Student: Which surface does this 85-residue minibinder cover on its target, a TfoX N-terminal domain-containing protein from Hyphomicrobiales?

Target: MGVSETAKALFDKLVHQQGDKLGVDVGKMLHADALRVAGKGFAFATGDRIVMKLPKERIDELEGEGVGERMTMGSGLKQRTMREWIAIPCDEDEACLELADEARRFVQSL

Starting binder: SEEEKEEKLAHFIVELTDILDELIAKEKQGKGPEVAGEVMKLIVEVFEENGLKVPDEKVKRYEALLKEKGSRTLVSIFEDLLSQN

Predicted structure:
């Protein structure tokens, strides 16, 4: 399954929002379509969420505001700490539109 | 569960994206083949953290492939390893 109808619709909005920006395209990362800038992925949809790459400090702020949850990897004692990826519920559509633009600019600067 | 599988896939996409970007950066410095072993070690760690095994012969084969063909093979390597589990 992978992506809900709501998350897919929001991702399509993000593609339309970002599609005329320099270097932006959509590409496959495993089984997901991902927004990329200069070939670097910055956003994709999964389940009922949009996952985005943002600076660590920005993600700290967003978690503190209750906007989303930082992505983690691993389990238990071996769980990886802090990544530059946050998952945002797709019902946060205004936040997702603003943050996708932030994510593109962040990843473009890398 | 279905939700757990979706979360694992999202985590693999994140890891693949970050590994790919780092490998591409090394390739721009002329160090692509030099880091192929380190890339495969990181991939093995990611899979093992999720309870998945990477056969030693695939590690050797994919390290050689990365040295020969570079970052453009990385997605296919991940896809193959995921399909085994």
């Amino acid at each position: 399954m992978g992506v809900s109808e709501t998350a897919k619709a929001l991702f399509d909005k993000l593609v339309h929002q970002q599609g005329d920006k320099l270097g932006v395209d959509v590409g496959k990362m495993l089984h997901a379509d991902a927004l990329r800038v200069a070939g670097k992925g910055f956003a994709f949809a999964t389940g009922d969420r949009i996952v985005m790459k943002l600076p660590k400090e920005r993600i700290d702020e967003l978690e503190g505001e209750g906007v989303g949850e930082r992505m983690t990897m691993g389990s238990g004692l071996k769980q990886r700490t802090m990544r530059e990826w946050i998952a945002i519920p797709c019902d946060e559509d205004e936040a997702c539109l603003e943050l996708a633009d932030e994510a593109r600019r962040f990843v473009q600067s890398l | 569960s279905e939700e757990e599988k979706e979360e694992k896939l999202a985590h693999f996409i994140v890891e693949l994206t970050d590994i790919l970007d780092e490998l591409i950066a090394k390739e721009k410095q002329g160090k692509g083949p030099e880091v192929a072993g380190e890339v495969m070690k990181l991939i093995v760690e990611v899979f093992e953290e999720n309870g998945l095994k990477v056969p030693d012969e695939k590690v050797k084969r994919y390290e050689a492939l990365l040295k020969e063909k570079g970052s453009r093979t990385l997605v296919s390597i991940f896809e193959d390893l995921l399909s085994q589990n």

Tutor: Its first helix lies across the target's strands and neighbouring loops, over Leu30, Phe44 and Trp85. All structures and outcomes here are computed predictions, and real binding may differ. Each step mutates the parent, the best binder so far; the residues a mutated position touches are the target's.

Student: Binder His11 touches Met71 and Met73 and hydrogen-bonds to Thr72's backbone. Is tyrosine in its place a help, a hindrance, or neither?

Tutor: A predicted hindrance. Tyrosine meets Met73, Met82 and Arg80, but the binder shifts. Losing the Thr72 bond and binder Glu7's salt bridge to target Arg49 may be the cost.

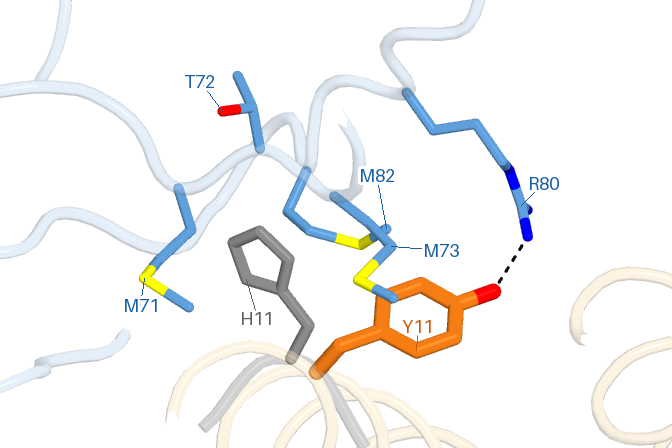
Tyrosine (orange) in place of His11 (gray), with target Met71, Thr72, Met73, Arg80 and Met82 in blue. Here and below, any dashes link polar atoms that lie close in one sampled model; a bond that most other predictions lack is treated as absent in the text.

Student: Val75, in helix 4, grazes Leu30. Would you expect asparagine there to loosen the hold?

Tutor: No, the modelled hold is about unchanged, so the parent stays. Asparagine bonds to Lys28's backbone, while gains and losses elsewhere perhaps cancel.

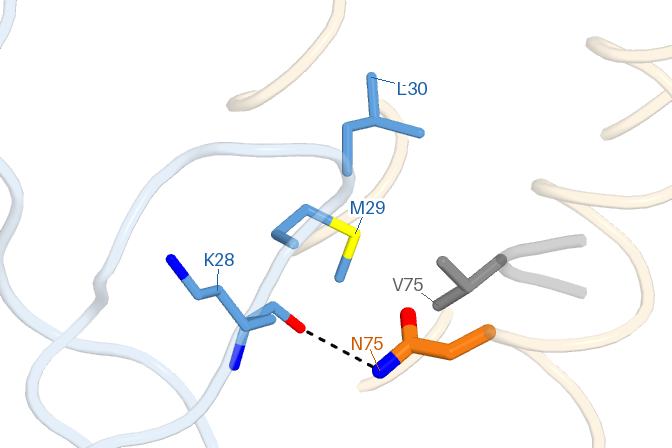
Asparagine in place of Val75, near target Lys28, Met29 and Leu30.

Student: Asp18 forms a salt bridge with Lys53 and a hydrogen bond with Trp85. Is the tyrosine variant predicted to bind better?

Tutor: No, predicted far worse, with no reliable placement. A bulky, neutral ring probably cannot replace that small carboxylate.

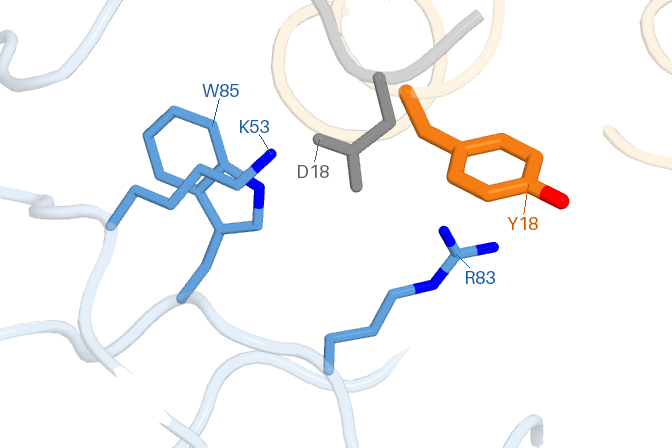
Tyrosine in place of Asp18, overlaid on the parent's pose, near target Lys53 and Trp85.

Student: Val14 rests against Phe44 and Trp85. What is your verdict on proline there?

Tutor: A predicted hindrance. Proline keeps both partners and adds Ala34, but the binder sits differently. Lacking a backbone amide hydrogen, proline probably disturbs helix 1.

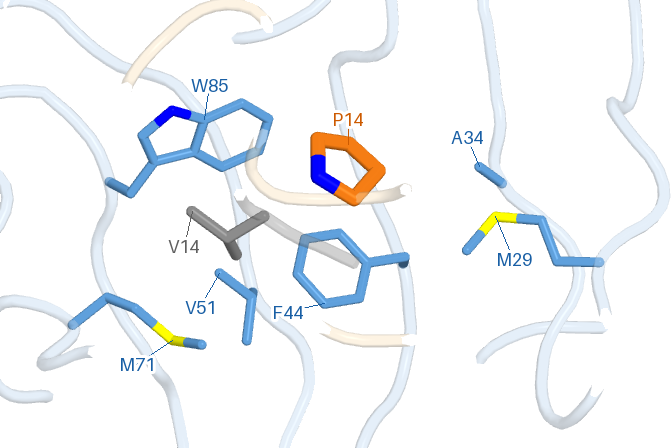
Proline in place of Val14, near target Ala34, Phe44 and Trp85.

Student: Would lysine in place of Leu9, which leans on Leu30, loosen the hold?

Tutor: No, the predicted hold tightens, and this becomes the parent. Lysine only brushes Leu30, His31 and Ala32, while binder Glu6 gains a hydrogen bond to target Thr46. Perhaps this edge position suits a polar residue.

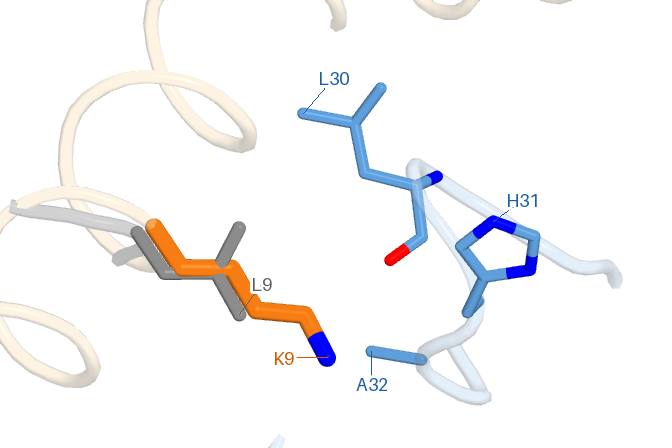
Lysine in place of Leu9, near target Leu30, His31 and Ala32.

Student: Is binding predicted to improve with proline in place of Val14, against Phe44 and Trp85, plus valine in place of Glu79, which skims Leu30 and His31 from helix 4?

Tutor: No, predicted far worse, without a dependable pose. Proline is suspect, but the valine's share is unknown.

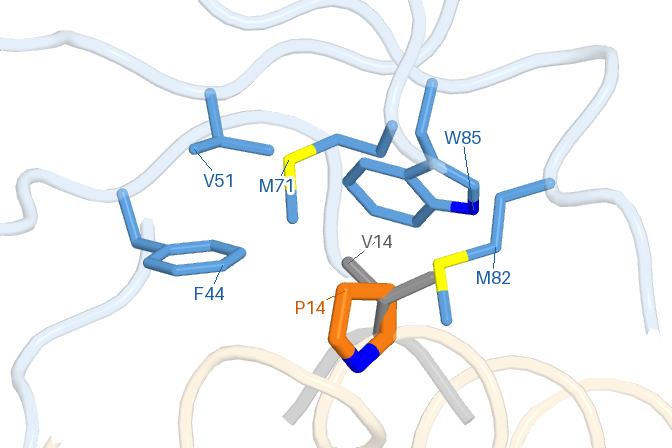
Proline in place of Val14, overlaid on the parent's pose, near target Phe44 and Trp85.

Student: Thr17 touches Gly41 and Trp85, and Leu82 in helix 4 touches Leu30. Do isoleucine at 17 and phenylalanine at 82 help or hinder?

Tutor: They are predicted to help, and both carry forward. Isoleucine adds Met29 and Phe44 to threonine's partners, while phenylalanine stays on Leu30. Fuller hydrophobic packing is plausible, though neither mutation can be credited alone.

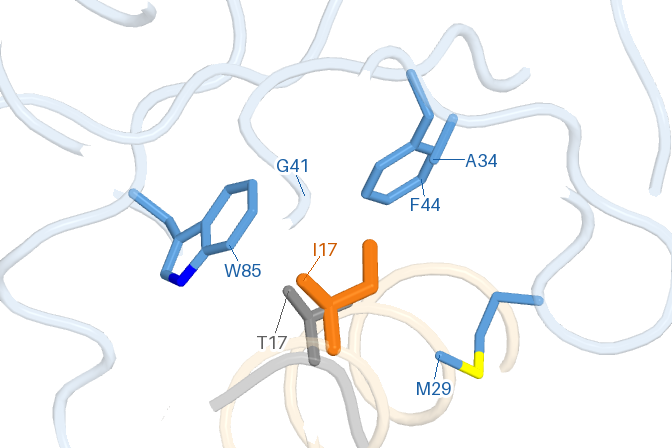
Isoleucine in place of Thr17, near target Met29, Gly41, Phe44 and Trp85.

Student: On this parent, would tyrosine in place of His11, still against Met71, Thr72 and Met73, loosen the hold?

Tutor: No, the computed hold is similar, and histidine stays. Tyrosine touches both methionines, again losing the Thr72 bond and the binder's bridge to Arg49. This parent may absorb those losses better.

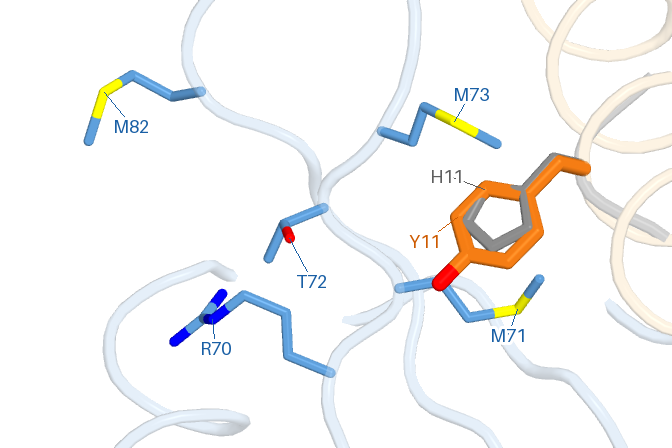
Tyrosine in place of His11, near target Met71, Thr72 and Met73.

Student: Val14 now touches Phe44, Met82 and Trp85. Is proline alone predicted to be better here?

Tutor: No, predicted far worse. All three partners remain, which suggests the trouble lies in the helix backbone.

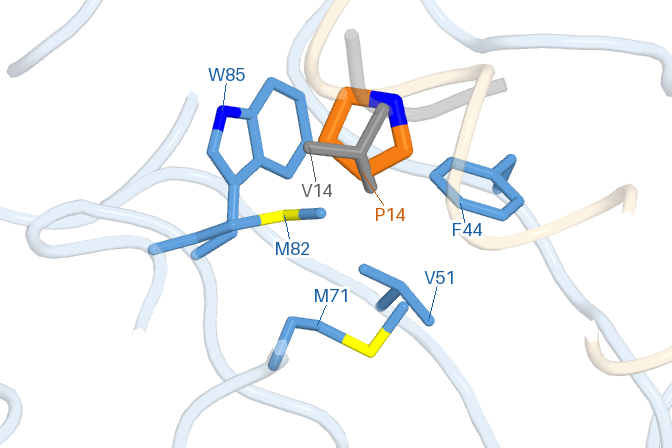
Proline in place of Val14, near target Phe44, Met82 and Trp85.

Student: How do you judge valine in place of Glu15, which lies against Met82?

Tutor: Neither help nor hindrance in the prediction, so it is not kept. Valine reaches Met73 as well, but contacts elsewhere reshuffle, possibly offsetting that.

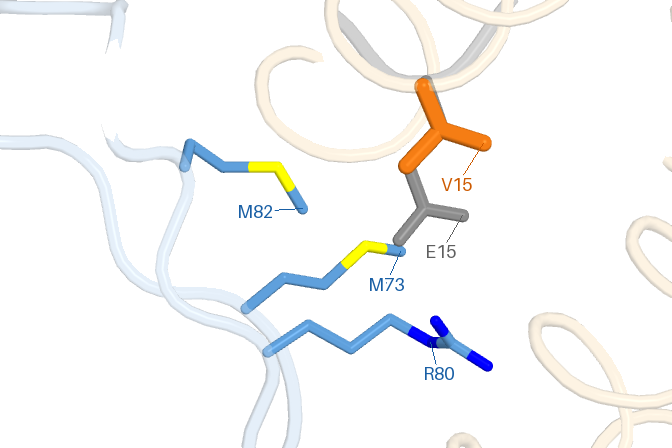
Valine in place of Glu15, near target Met73, Arg80 and Met82.

Student: Asp21 touches Lys40, bonds to Gly41's backbone and pairs with Lys53. Would asparagine there loosen the hold, together with proline in place of Val14 on Phe44, Met82 and Trp85?

Tutor: Yes, the modelled hold loosens. Both positions keep their partners, except for the Lys53 bridge, and binder Glu7 loses Arg49. Given the earlier steps, proline is the likely burden.

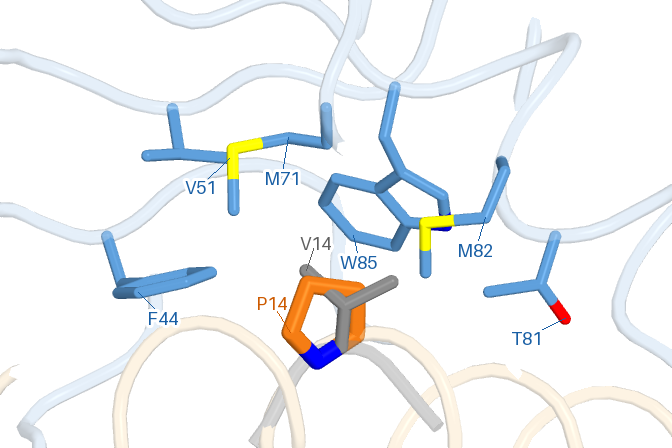
Proline in place of Val14, near target Phe44, Met82 and Trp85.

Student: Glu7 pairs with Arg49, and Ile13 nestles among Met1, Met29, Leu30, Ala32 and Phe44. Is alanine at both predicted to be better?

Tutor: No, predicted far worse, with no convincing docked arrangement. Removing the charge, the hydrophobic bulk or both could be responsible.

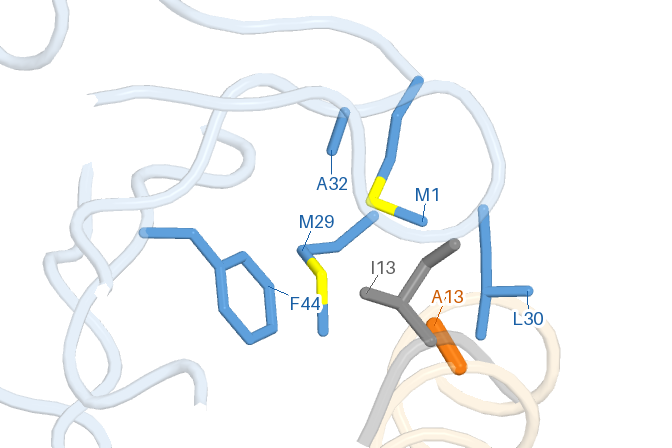
Alanine in place of Ile13, near target Met1, Met29, Leu30, Ala32 and Phe44.

Student: Would tryptophan in place of Leu16, against Met29 and Leu30, weaken the grip?

Tutor: Yes, the predicted grip weakens greatly. Tryptophan keeps both partners, but binder Leu20 loses Met29 and binder Ile13 loses Met1. The large ring may disturb the surrounding fit.

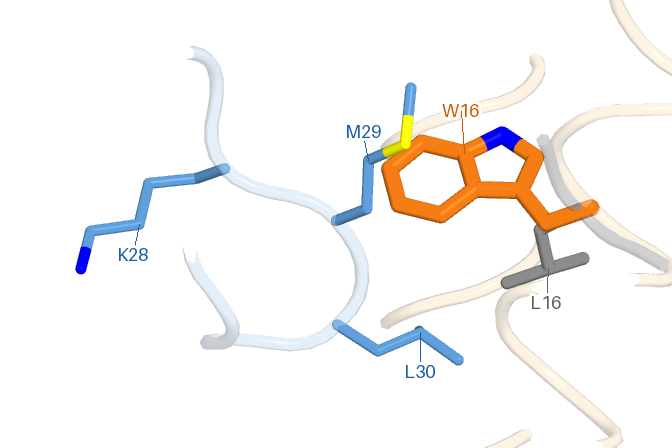
Tryptophan in place of Leu16, near target Lys28, Met29 and Leu30.

Student: Phe82 sits on Leu30. Is tyrosine there a help or a hindrance?

Tutor: Neither, really, as modelled, so phenylalanine stays. The ring still meets Leu30, and the hydroxyl apparently adds little.

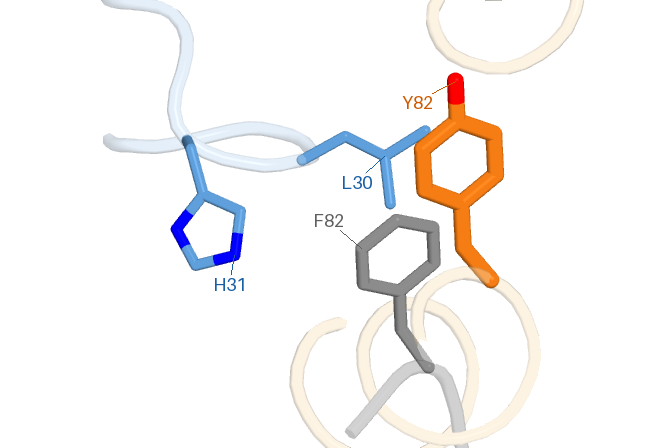
Tyrosine in place of Phe82, near target Leu30 and His31.

Student: His11 lies along Met71, Thr72 and Met73, and Asp21 meets Lys40, Gly41 and Lys53. Would leucine at 11 with glutamate at 21 loosen the hold?

Tutor: No, the expected hold is much the same, and the parent stands. Leucine adds Met82 and glutamate keeps the Lys53 bridge, but the backbone bonds to Thr72 and Gly41 go. Extra packing may compensate.

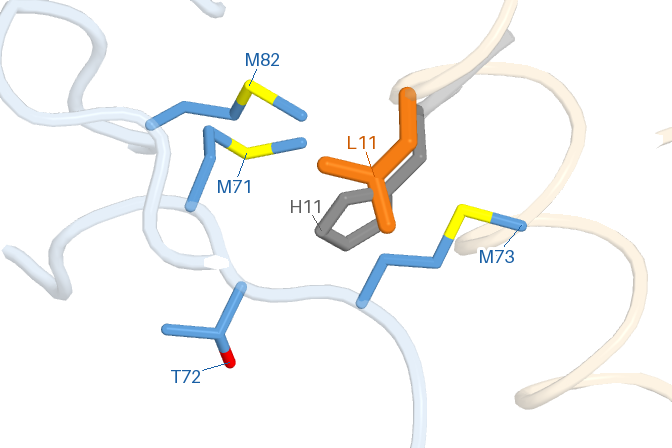
Leucine in place of His11, near target Met71, Thr72, Met73 and Met82.

Student: Glu7 bridges to Arg49, while Ile17 contacts Met29, Gly41, Phe44 and Trp85. Is glutamine at 7 with aspartate at 17 predicted to be better?

Tutor: No, predicted far worse. Glutamine hydrogen-bonds to Arg49 and aspartate engages Lys53 and Trp85, but the binder shifts and position 17 leaves Met29 and Phe44. Charge probably suits that greasy patch poorly, though the mutations are not separated.

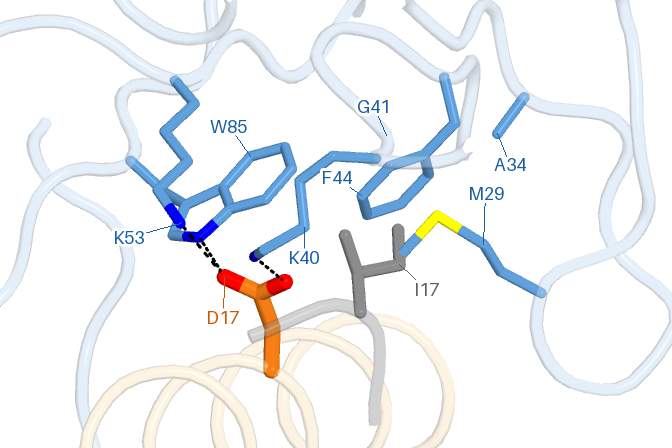
Aspartate in place of Ile17, near target Met29, Phe44, Lys53 and Trp85.

Student: Leu42, in helix 2, has no lasting contact with the target. Your verdict on tyrosine there?

Tutor: Little predicted difference, so leucine stays. Tyrosine reaches Leu77, perhaps too peripheral a contact to matter.

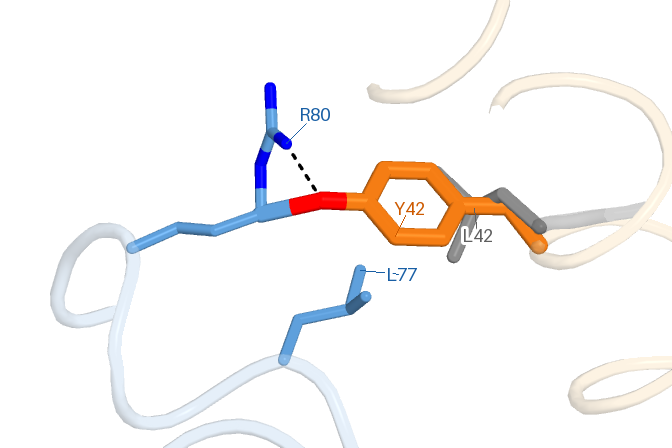
Tyrosine in place of Leu42, near target Leu77 and Arg80.

Student: Would asparagine alone in place of Asp21, the partner of Lys40, Gly41 and Lys53, loosen the hold?

Tutor: No, the predicted hold tightens, making this the parent. Asparagine keeps Lys40 and the Gly41 bond but gives up the salt bridge, so the contacts do not explain the gain. With binder Asp18 already serving Lys53, a second acid may be unnecessary.

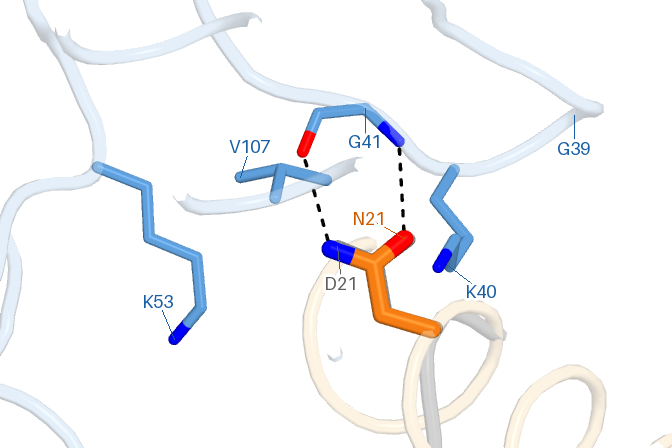
Asparagine in place of Asp21, near target Lys40, Gly41 and Lys53.

Student: Phe78, in helix 4, rests on Met29. Is the asparagine variant predicted to be the better binder?

Tutor: No, predicted worse. Asparagine bonds to Leu30's backbone, which probably does not repay the lost hydrophobic contact.

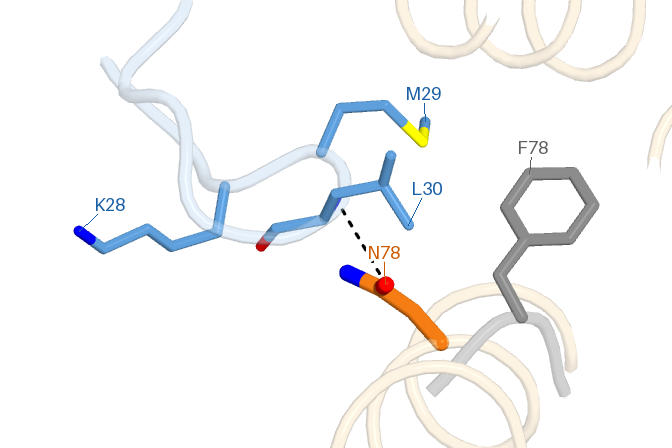
Asparagine in place of Phe78, near target Lys28, Met29 and Leu30.

Student: Which design comes out best overall?

Tutor: The one with Lys9, Ile17, Asn21 and Phe82, predicted to bind far better than the start, with a confidently modelled interface.

Final binder: SEEEKEEKKAHFIVELIDILNELIAKEKQGKGPEVAGEVMKLIVEVFEENGLKVPDEKVKRYEALLKEKGSRTLVSIFEDLFSQN

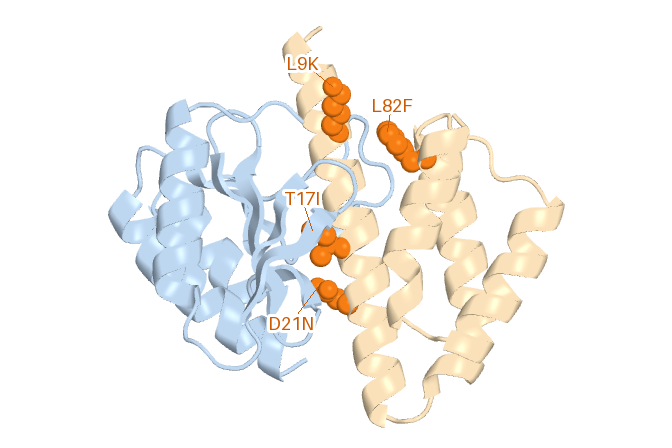
The final complex, with the target pale blue, the binder pale orange and side chains changed from the start as orange spheres.

Student: So what does this target want from a binder?

Tutor: The predictions favor an unbroken first helix whose hydrophobic Ile13, Val14, Leu16 and Ile17 cover target Met29, Leu30, Phe44 and Trp85, supported by binder Phe78 and Phe82 from helix 4. Around that core, they favor binder Asp18 against target Lys53 and Trp85, a neutral amide at 21 and lysine at 9. Binder Glu7 pairs with target Arg49, though that bridge is sometimes dispensable, and binder positions 11, 15, 42 and 75 tolerate some change. They disfavor proline at 14, tryptophan at 16, tyrosine at 18 and asparagine at 78, and, judging only from paired mutations, alanine at 13 or an acid at 17.